Side-chain swaps in a minibinder against a DUF4878 domain-containing protein

The target, a DUF4878 domain-containing protein from Enterobacterales: MKKRVSVAMLLIGGILLSGCGEKEPGEVAKDFYLAVEKKDVDKAYGMLYLNDADLNKEMQVKGKLQMIIGESSKSISARGGTKNVEIGEVTMGESTAKVALHVTFKNGTDKNERFNLRQKDKEWKVLLR

The starting binder, 63 residues long: SDEAEKQLLYIYAAMLEYVQENGGDRKKLLRLYLRARRYLRKNPEKSDEIMREFTAEFKKKFI

The two are predicted to dock like this:
């Protein structure tokens, strides 16, 4: 059946390319945590969900990130530094996601960090909450 | 340093937005900022501590 060969080629091409190139919400949350840990304000800012009002408030949004970085840096330093960051539970909505990261520290302690994300232009972005 | 002072200014800008939205004494916030900036200029090696203390004082006095 000649039609089956044409459909199979289209499906194979589509299947092979699906999911490549876009970060899942778990990976975005992990990358955001690591950007904050490295004190990379500009990278962390680029990963945020920014509504129209936020786009006129870059200084204020980066100020919020600086406060988060300061608190995170103190907590991480008190625990001897980060050992590992694993993606835990991910809960998907239509255009939203909730991610739990399991973070282990060099002093042997651990904690869960939770993030809310929303899609903008087919990219997952972090909500500051 | 110039980078640390920029970071402190950004933190102050976020705090000022909070006060504008939630109420509070803007002159008091300015005095807190200027004190933090003066300490930063005299002690640039303590920039992380100064920013954390500034944030903690803001939370105590305005939140």
């Amino acid at each position: 059946m000649k039609k089956r060969v044409s459909v199979a080629m289209l499906l194979i091409g589509g299947i092979l390319l699906s999911g490549c190139g876009e970060k899942e919400p778990g990976e975005v949350a992990k990358d955001f945590y690591l950007a904050v840990e490295k004190k990379d304000v500009d990278k962390a800012y680029g990963m945020l969900y920014l509504n129209d009002a936020d786009l006129n408030k870059e200084m204020q949004v980066k100020g919020k990130l600086q406060m988060i970085i300061g608190e995170s840096s103190k907590s991480i330093s008190a625990r001897g530094g980060t050992k590992n960051v694993e993606i835990g539970e991910v809960t998907m909505g239509e255009s939203t996601a909730k991610v739990a990261l399991h973070v282990t520290f060099k002093n042997g302690t651990d904690k869960n960090e939770r993030f809310n994300l929303r899609q903008k232009d087919k990219e997952w972005k972090v909500l500051l909450r | 340093s110039d980078e640390a002072e920029k970071q402190l200014l950004y933190i102050y800008a976020a705090m000022l937005e909070y006060v504008q939205e939630n109420g509070g004494d803007r002159k008091k916030l300015l005095r807190l900022y200027l004190r933090a900036r003066r300490y930063l200029r005299k002690n640039p090696e303590k920039s992380d501590e100064i920013m954390r203390e500034f944030t903690a004082e803001f939370k105590k006095k305005f939140i």

The site is mostly helical. Target Met59 and Met67 offer hydrophobic surface, Gly63 and Gly70 have no side chains, and around them lie Val41, Gln60, Gln66, Glu71 and several lysines, including Lys39 and Lys57 in loops. The binder meets this surface with helices 1 and 3. All structures and binding effects here are computed, and none is measured. Each variant is made from, and compared with, the best design so far, called the template.

What does Leu9Phe, in binder helix 1, do?

Prediction: Binding is essentially unchanged, and the template stays. Leu9 only grazes target Met59. The phenyl ring packs against it, but binder Ala13 loses its own contact with that methionine, so the gain and loss may cancel.

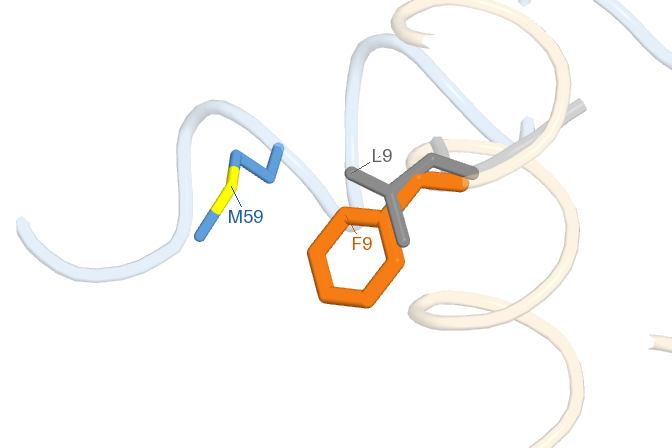
Leu9Phe beside target Met59, with the old side chain gray, the new one orange and target residues blue. Each close-up shows one of several predicted models, with close polar atoms joined by dashes; the text counts only contacts that most of the models share.

How does the binder fare with Ala14Lys, further along helix 1?

Prediction: It is far inferior by the score, and no reliable complex emerges. Ala14 lies against target Gln60 and Gly63. A methyl group lets a helix come close to a glycine, whereas lysine probably finds no room and brings positive charge near target Lys64.

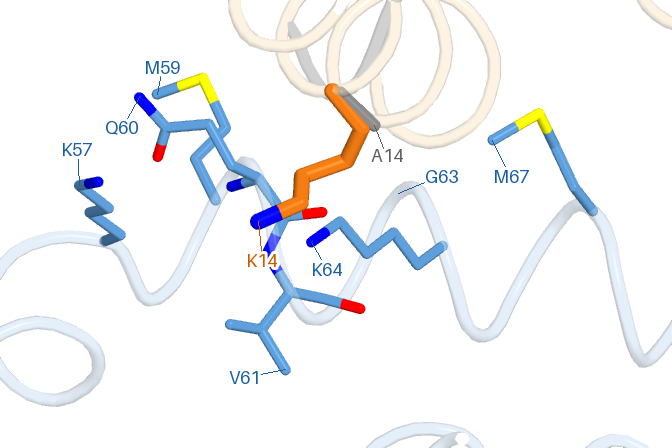
Ala14Lys overlaid on the template's pose, near target Gln60, Gly63 and Lys64.

What follows from Tyr10Gln in the same helix?

Prediction: Binding is much weaker, with no dependable pose. Tyr10 rests on target Met59 and Lys62. An aromatic face suits both methionine and the hydrocarbon stem of lysine, and a smaller, polar glutamine is likely a poor substitute.

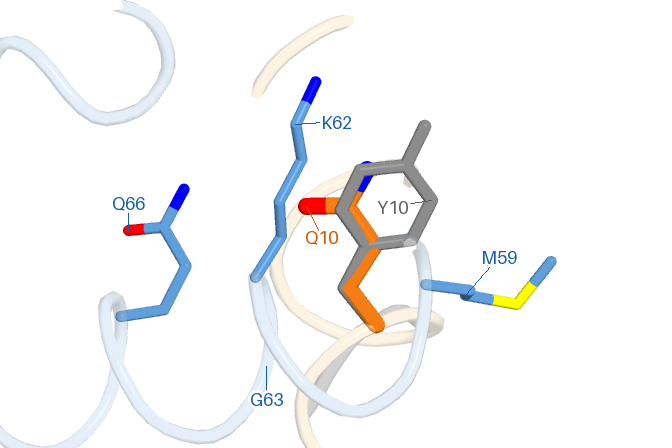
Tyr10Gln overlaid on the template's pose, near target Met59 and Lys62.

What happens when Ala13Gly in helix 1 joins Asp48Glu and Arg52Met in helix 3?

Prediction: The variant is far inferior by the score and cannot be placed with confidence. In the template, Ala13 touches target Met59, Asp48 pairs with Lys39, and Arg52 lies on Gly70 and Lys74. Glycine can loosen a helix, glutamate shifts the charge outward, and methionine lacks arginine's flat tip, but their effects cannot be separated.

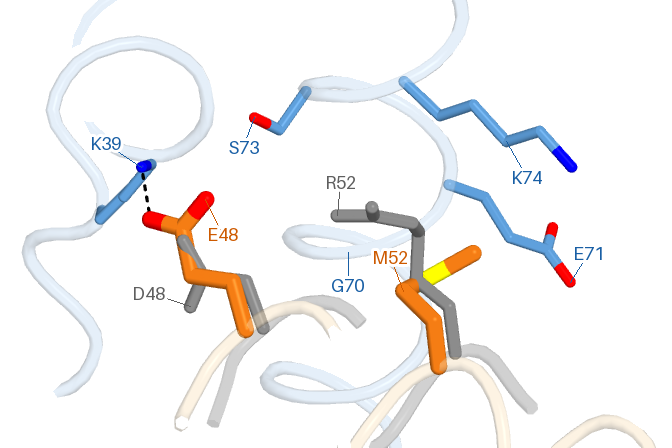
Arg52Met and Asp48Glu, with target Lys39, Gly70 and Lys74.

How does Thr55Asn, in helix 3, compare?

Prediction: Binding weakens sharply, and the pose becomes uncertain. Thr55 packs against target Met67. Asparagine is similar in size but lacks threonine's methyl group, which suggests that this contact needs some nonpolar surface.

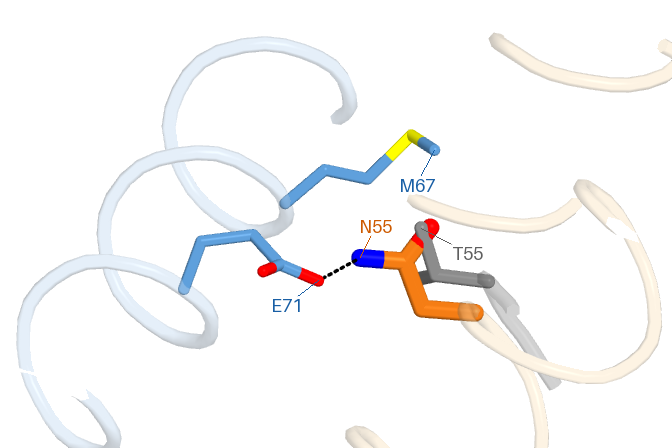
Thr55Asn near target Met67 and Glu71.

What is the effect of Ile11Ala in helix 1?

Prediction: Binding is much weaker, and no convincing arrangement is found. Ile11 nestles against target Gln66 and Met67. Trimming it to a methyl group probably leaves a gap in the hydrophobic middle of the interface.

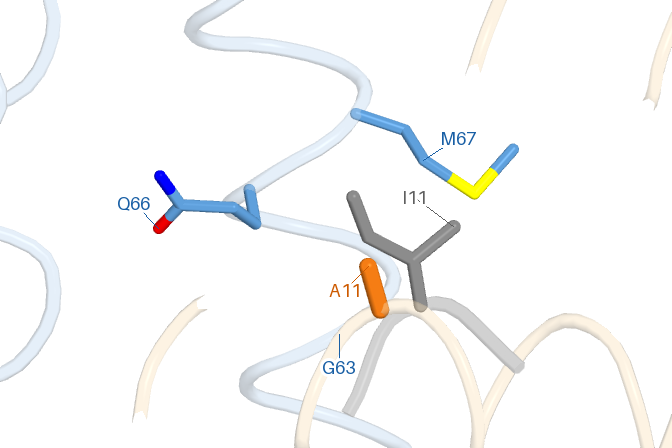
Ile11Ala near target Gly63, Gln66 and Met67.

What does Arg52Tyr do in helix 3?

Prediction: The variant is superior by the score and becomes the template. Arg52 lies on target Gly70 and Lys74, while Tyr52 lies on Glu71 and Lys74. The ring plausibly gives the stems of those long side chains a broad surface, and it removes a positive charge beside Lys74.

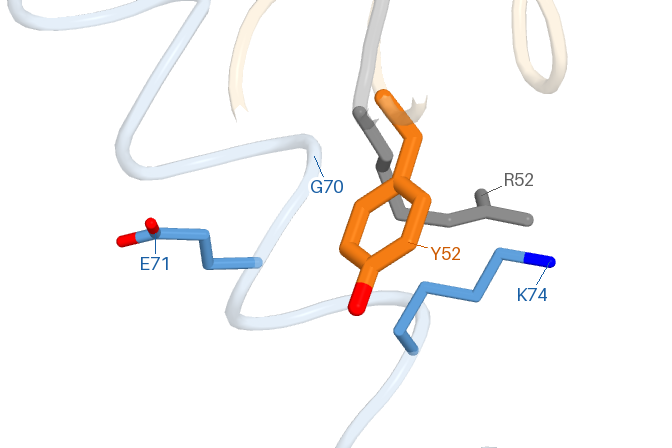
Arg52Tyr with target Gly70, Glu71 and Lys74.

What comes of combining Tyr10Trp in helix 1 with Glu49Asp and Lys59Arg in helix 3?

Prediction: Binding is stronger, and all three swaps enter the template. Trp10 keeps tyrosine's contacts with target Met59 and Lys62 and also reaches Val41. Binder residue 49 has no lasting contact in either form, and Arg59 keeps lysine's packing and salt bridge with target Glu71. Binder Met51 now meets target Gln66, while Ala13 leaves Gln60. The larger ring is an attractive explanation, though it is not tested alone.

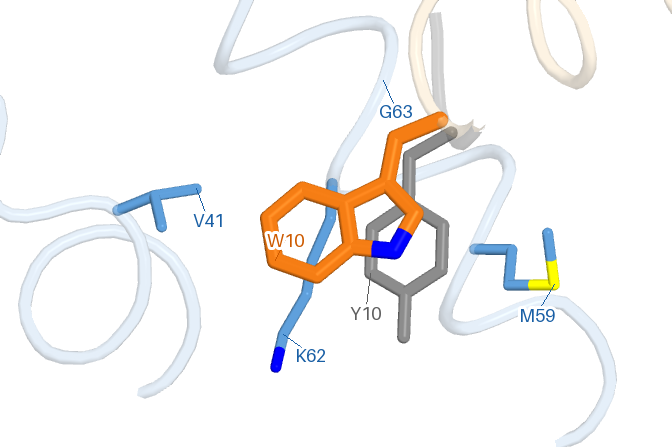
Tyr10Trp with target Val41, Met59 and Lys62.

How do Trp10Tyr, Glu17Leu and Met51Trp fare together?

Prediction: They are far inferior by the score. Tyr10 no longer reaches target Val41. Leu17 packs on Lys57 and Gln60 but cannot replace glutamate's salt bridges to Lys57 and Lys64. Trp51 hardly meets Gln66, where methionine packed. Each swap gives something up, and any could contribute.

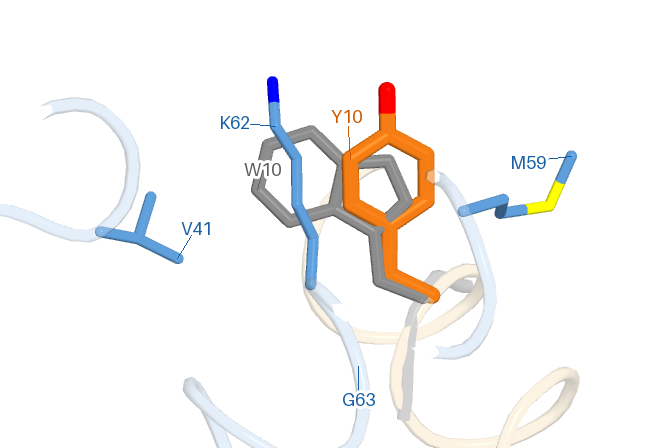
Trp10Tyr with target Val41, Met59 and Lys62.

What about Leu9Gln in helix 1?

Prediction: Binding is about the same, so Leu9 stays. In this template leucine packs on target Met59; glutamine merely brushes it, while binder Ala13 regains Gln60. With both an aromatic and a polar residue tolerated, position 9 seems peripheral.

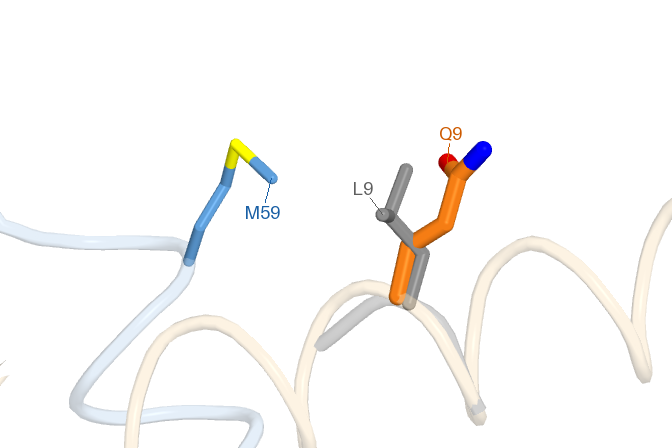
Leu9Gln beside target Met59.

What happens with Arg59Lys in helix 3?

Prediction: The variant is level by the score, and Arg59 is kept. Lysine packs less against target Glu71 but preserves the salt bridge, and binder Ala13 picks up Gln60. Either positive side chain appears to serve, so the earlier three-swap gain probably owes little to arginine.

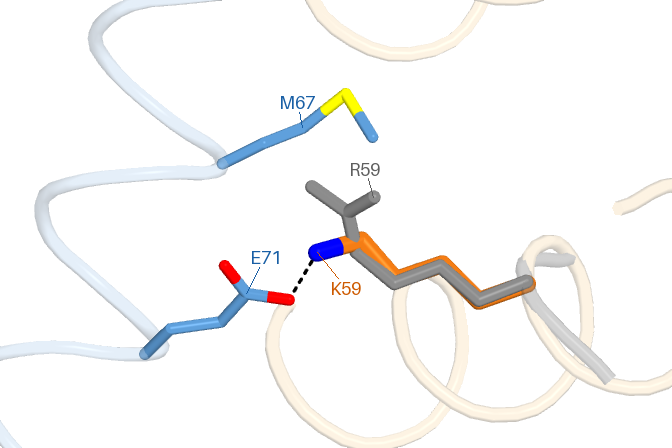
Arg59Lys near target Met67 and Glu71.

How does the binder respond to Ala14Asp, Tyr52Lys and Arg59Lys together?

Prediction: Binding is much weaker, with no trustworthy pose. Arg59Lys is neutral alone, which points to the other two. Aspartate puts a charged group where Ala14 fits closely against target Gln60, Gly63 and Lys64, and Lys52 removes the ring from Glu71 and Lys74. This variant cannot divide the blame between them.

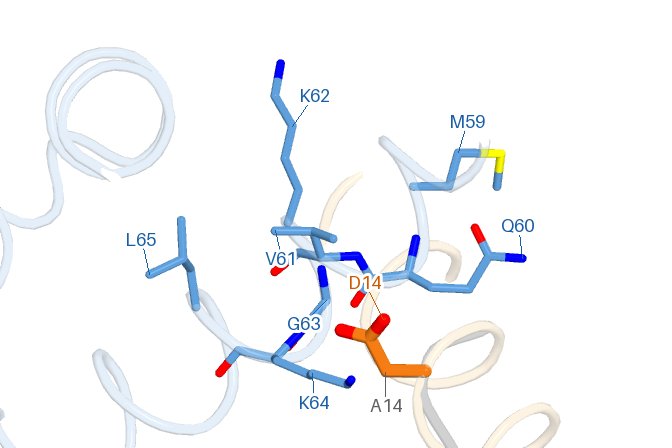
Ala14Asp overlaid on the template's pose, near target Gln60, Gly63 and Lys64.

What does Met51Tyr, in helix 3, bring?

Prediction: It is inferior by the score. Tyrosine packs on target Gln66 as methionine does, and binder Gln7 even gains a hydrogen bond to that residue. The contacts do not explain the loss, though a flexible chain may fit here more easily than a rigid ring.

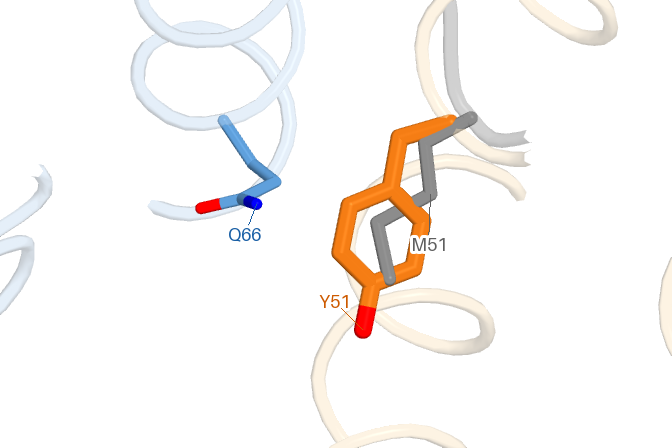
Met51Tyr beside target Gln66.

What results from Glu17Gln, Asp48Asn and Phe58Tyr?

Prediction: Binding falls a long way. Gln17 still touches target Gln60 but loses the salt bridges to Lys57 and Lys64, and Asn48 loses the one to Lys39. Tyr58 gives up phenylalanine's faint contact with Met67. Binder Ala14, Met51 and Thr55 also lose some packing, despite new contacts from Asp49 to target Lys74 and Tyr52 to Gly70. Removing acids that face lysines is a likely cause, but no swap is isolated.

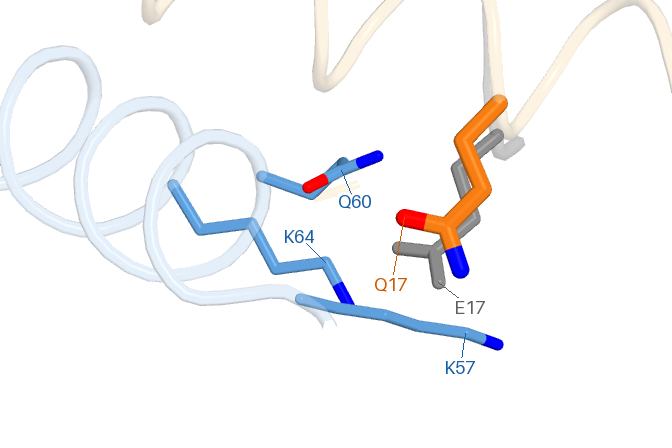
Glu17Gln with target Lys57, Gln60 and Lys64.

How do Leu9Met, Tyr52Arg and Arg59Gly compare with the template?

Prediction: The combination is far inferior by the score. Met9 only skims target Met59, Arg52 shifts back from Glu71 to Gly70 while keeping Lys74, and Gly59 loses Glu71 altogether. Packing by binder Ala14, Met51 and Thr55 thins too. Since position 9 has been tolerant, undoing the favorable tyrosine and deleting a salt bridge probably matter more.

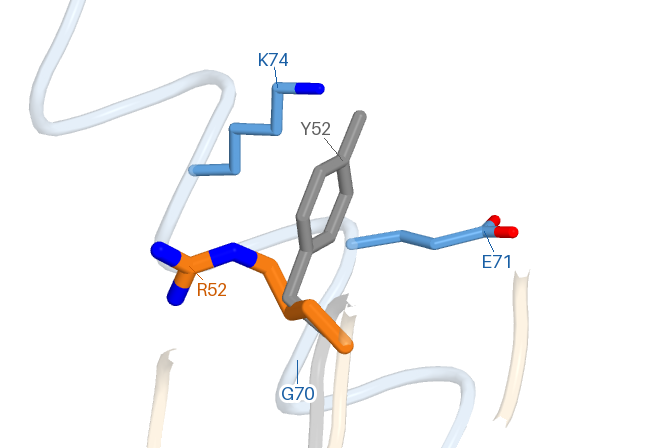
Tyr52Arg with target Gly70, Glu71 and Lys74.

What does Tyr52Lys do by itself?

Prediction: Binding is much weaker, and the model settles on no clear pose. Losing the ring from target Glu71 and Lys74 could therefore account for the earlier result with Ala14Asp. Charge alone is an incomplete explanation, because arginine here does support a complex. Tyrosine and arginine both have flat groups that lysine lacks, so shape may count.

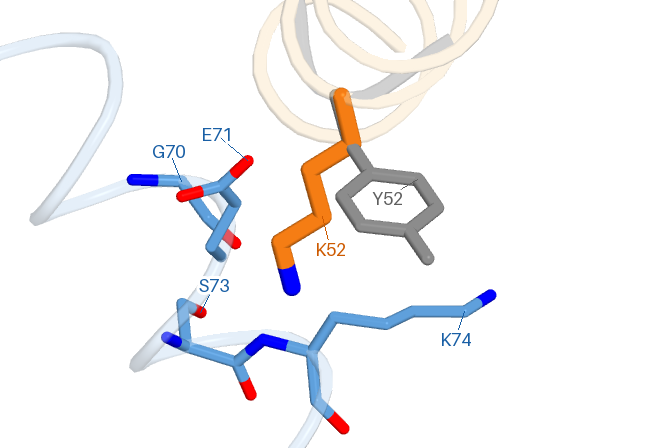
Tyr52Lys overlaid on the template's pose, near target Gly70, Glu71 and Lys74.

What is the outcome of Ala13Leu in helix 1?

Prediction: By the score it is far inferior. Leucine still packs on target Met59, and binder Met15 gains Met67, but in helix 3 Met51 loses target Gln66 and Thr55 loses Glu71. The added bulk may tilt the binder, spoiling contacts well away from the swap.

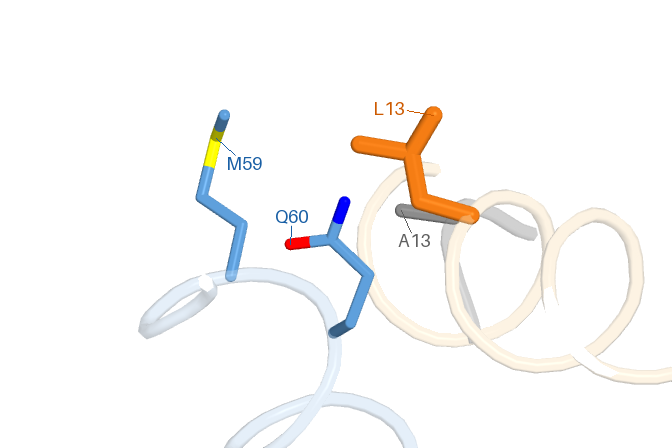
Ala13Leu near target Met59 and Gln60.

How does Arg59Gln, in helix 3, fare?

Prediction: Binding is weaker. A hydrogen bond to target Glu71 replaces arginine's salt bridge and packing. Binder Thr55 also loses Glu71, although Asp49 pairs with target Lys74. Because lysine serves as well as arginine, the positive charge appears to be what glutamine is missing.

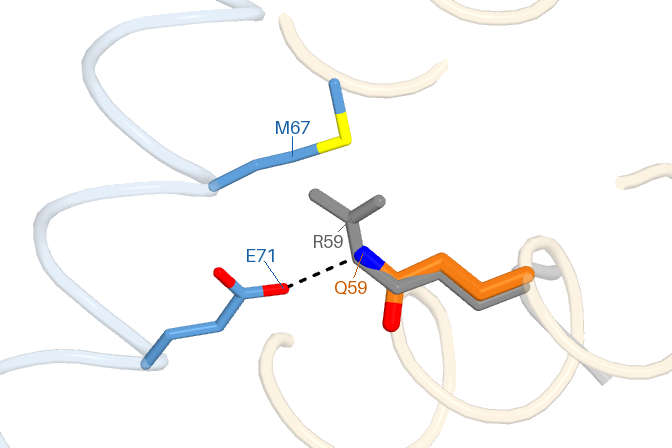
Arg59Gln near target Met67 and Glu71.

What follows from Gln7Arg in helix 1?

Prediction: Binding is stronger, and the swap is carried forward. Gln7 simply packs on target Gln66. Arginine keeps that contact, adds a hydrogen bond to Gln66, lies against Val41 and donates a hydrogen bond to the backbone of Lys39. Binder Asp48 now packs on Lys39 as well. Arginine's length and hydrogen-bonding tip seem to tie the target's loop into the interface.

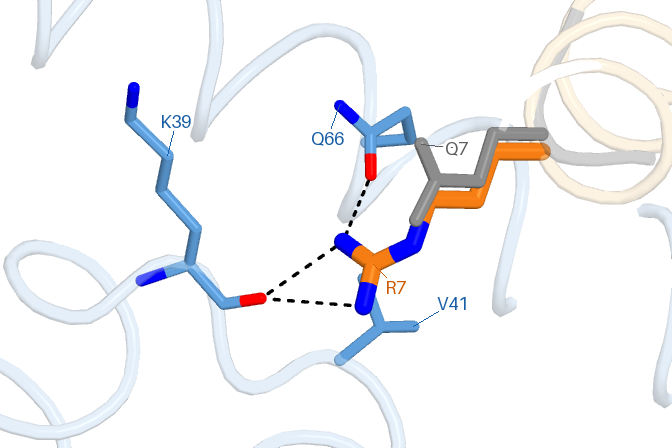
Gln7Arg with target Lys39, Val41 and Gln66.

This variant is the best overall, with predicted binding far stronger than the start's and a confidently modelled interface. It carries Gln7Arg, Tyr10Trp, Glu49Asp, Arg52Tyr and Lys59Arg.

Its sequence: SDEAEKRLLWIYAAMLEYVQENGGDRKKLLRLYLRARRYLRKNPEKSDDIMYEFTAEFRKKFI

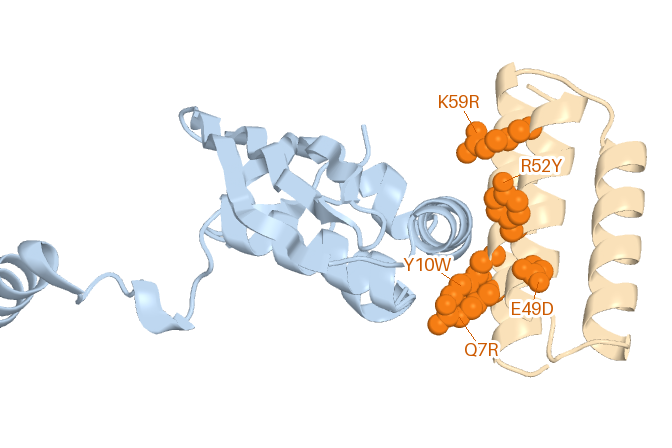
The final complex, with the target pale blue, the binder pale orange and side chains that differ from the start as orange spheres.

In binder helix 1, the predictions favor an aromatic residue at position 10, probably best tryptophan, against target Val41, Met59 and Lys62, and a bulky hydrophobic Ile11 against Gln66 and Met67. Positions 13 and 14 do best as alanine, where the helix passes close to target Met59, Gln60 and Gly63. Arginine at 7 reaches target Gln66 and the Lys39 backbone, while position 9 allows some freedom.

In helix 3, they favor flexible Met51 against target Gln66, tyrosine at 52 across Glu71 and Lys74, threonine at 55 on Met67, and arginine or lysine at 59 to pair with Glu71. The binder acids Glu17, facing target Lys57 and Lys64, and Asp48, facing Lys39, look worth keeping, though they are changed only in combinations.

The predictions disfavor enlarging the two alanines, shrinking Ile11, putting an amide at 10 or 55, a ring at 51 or lysine at 52, and neutralizing position 59.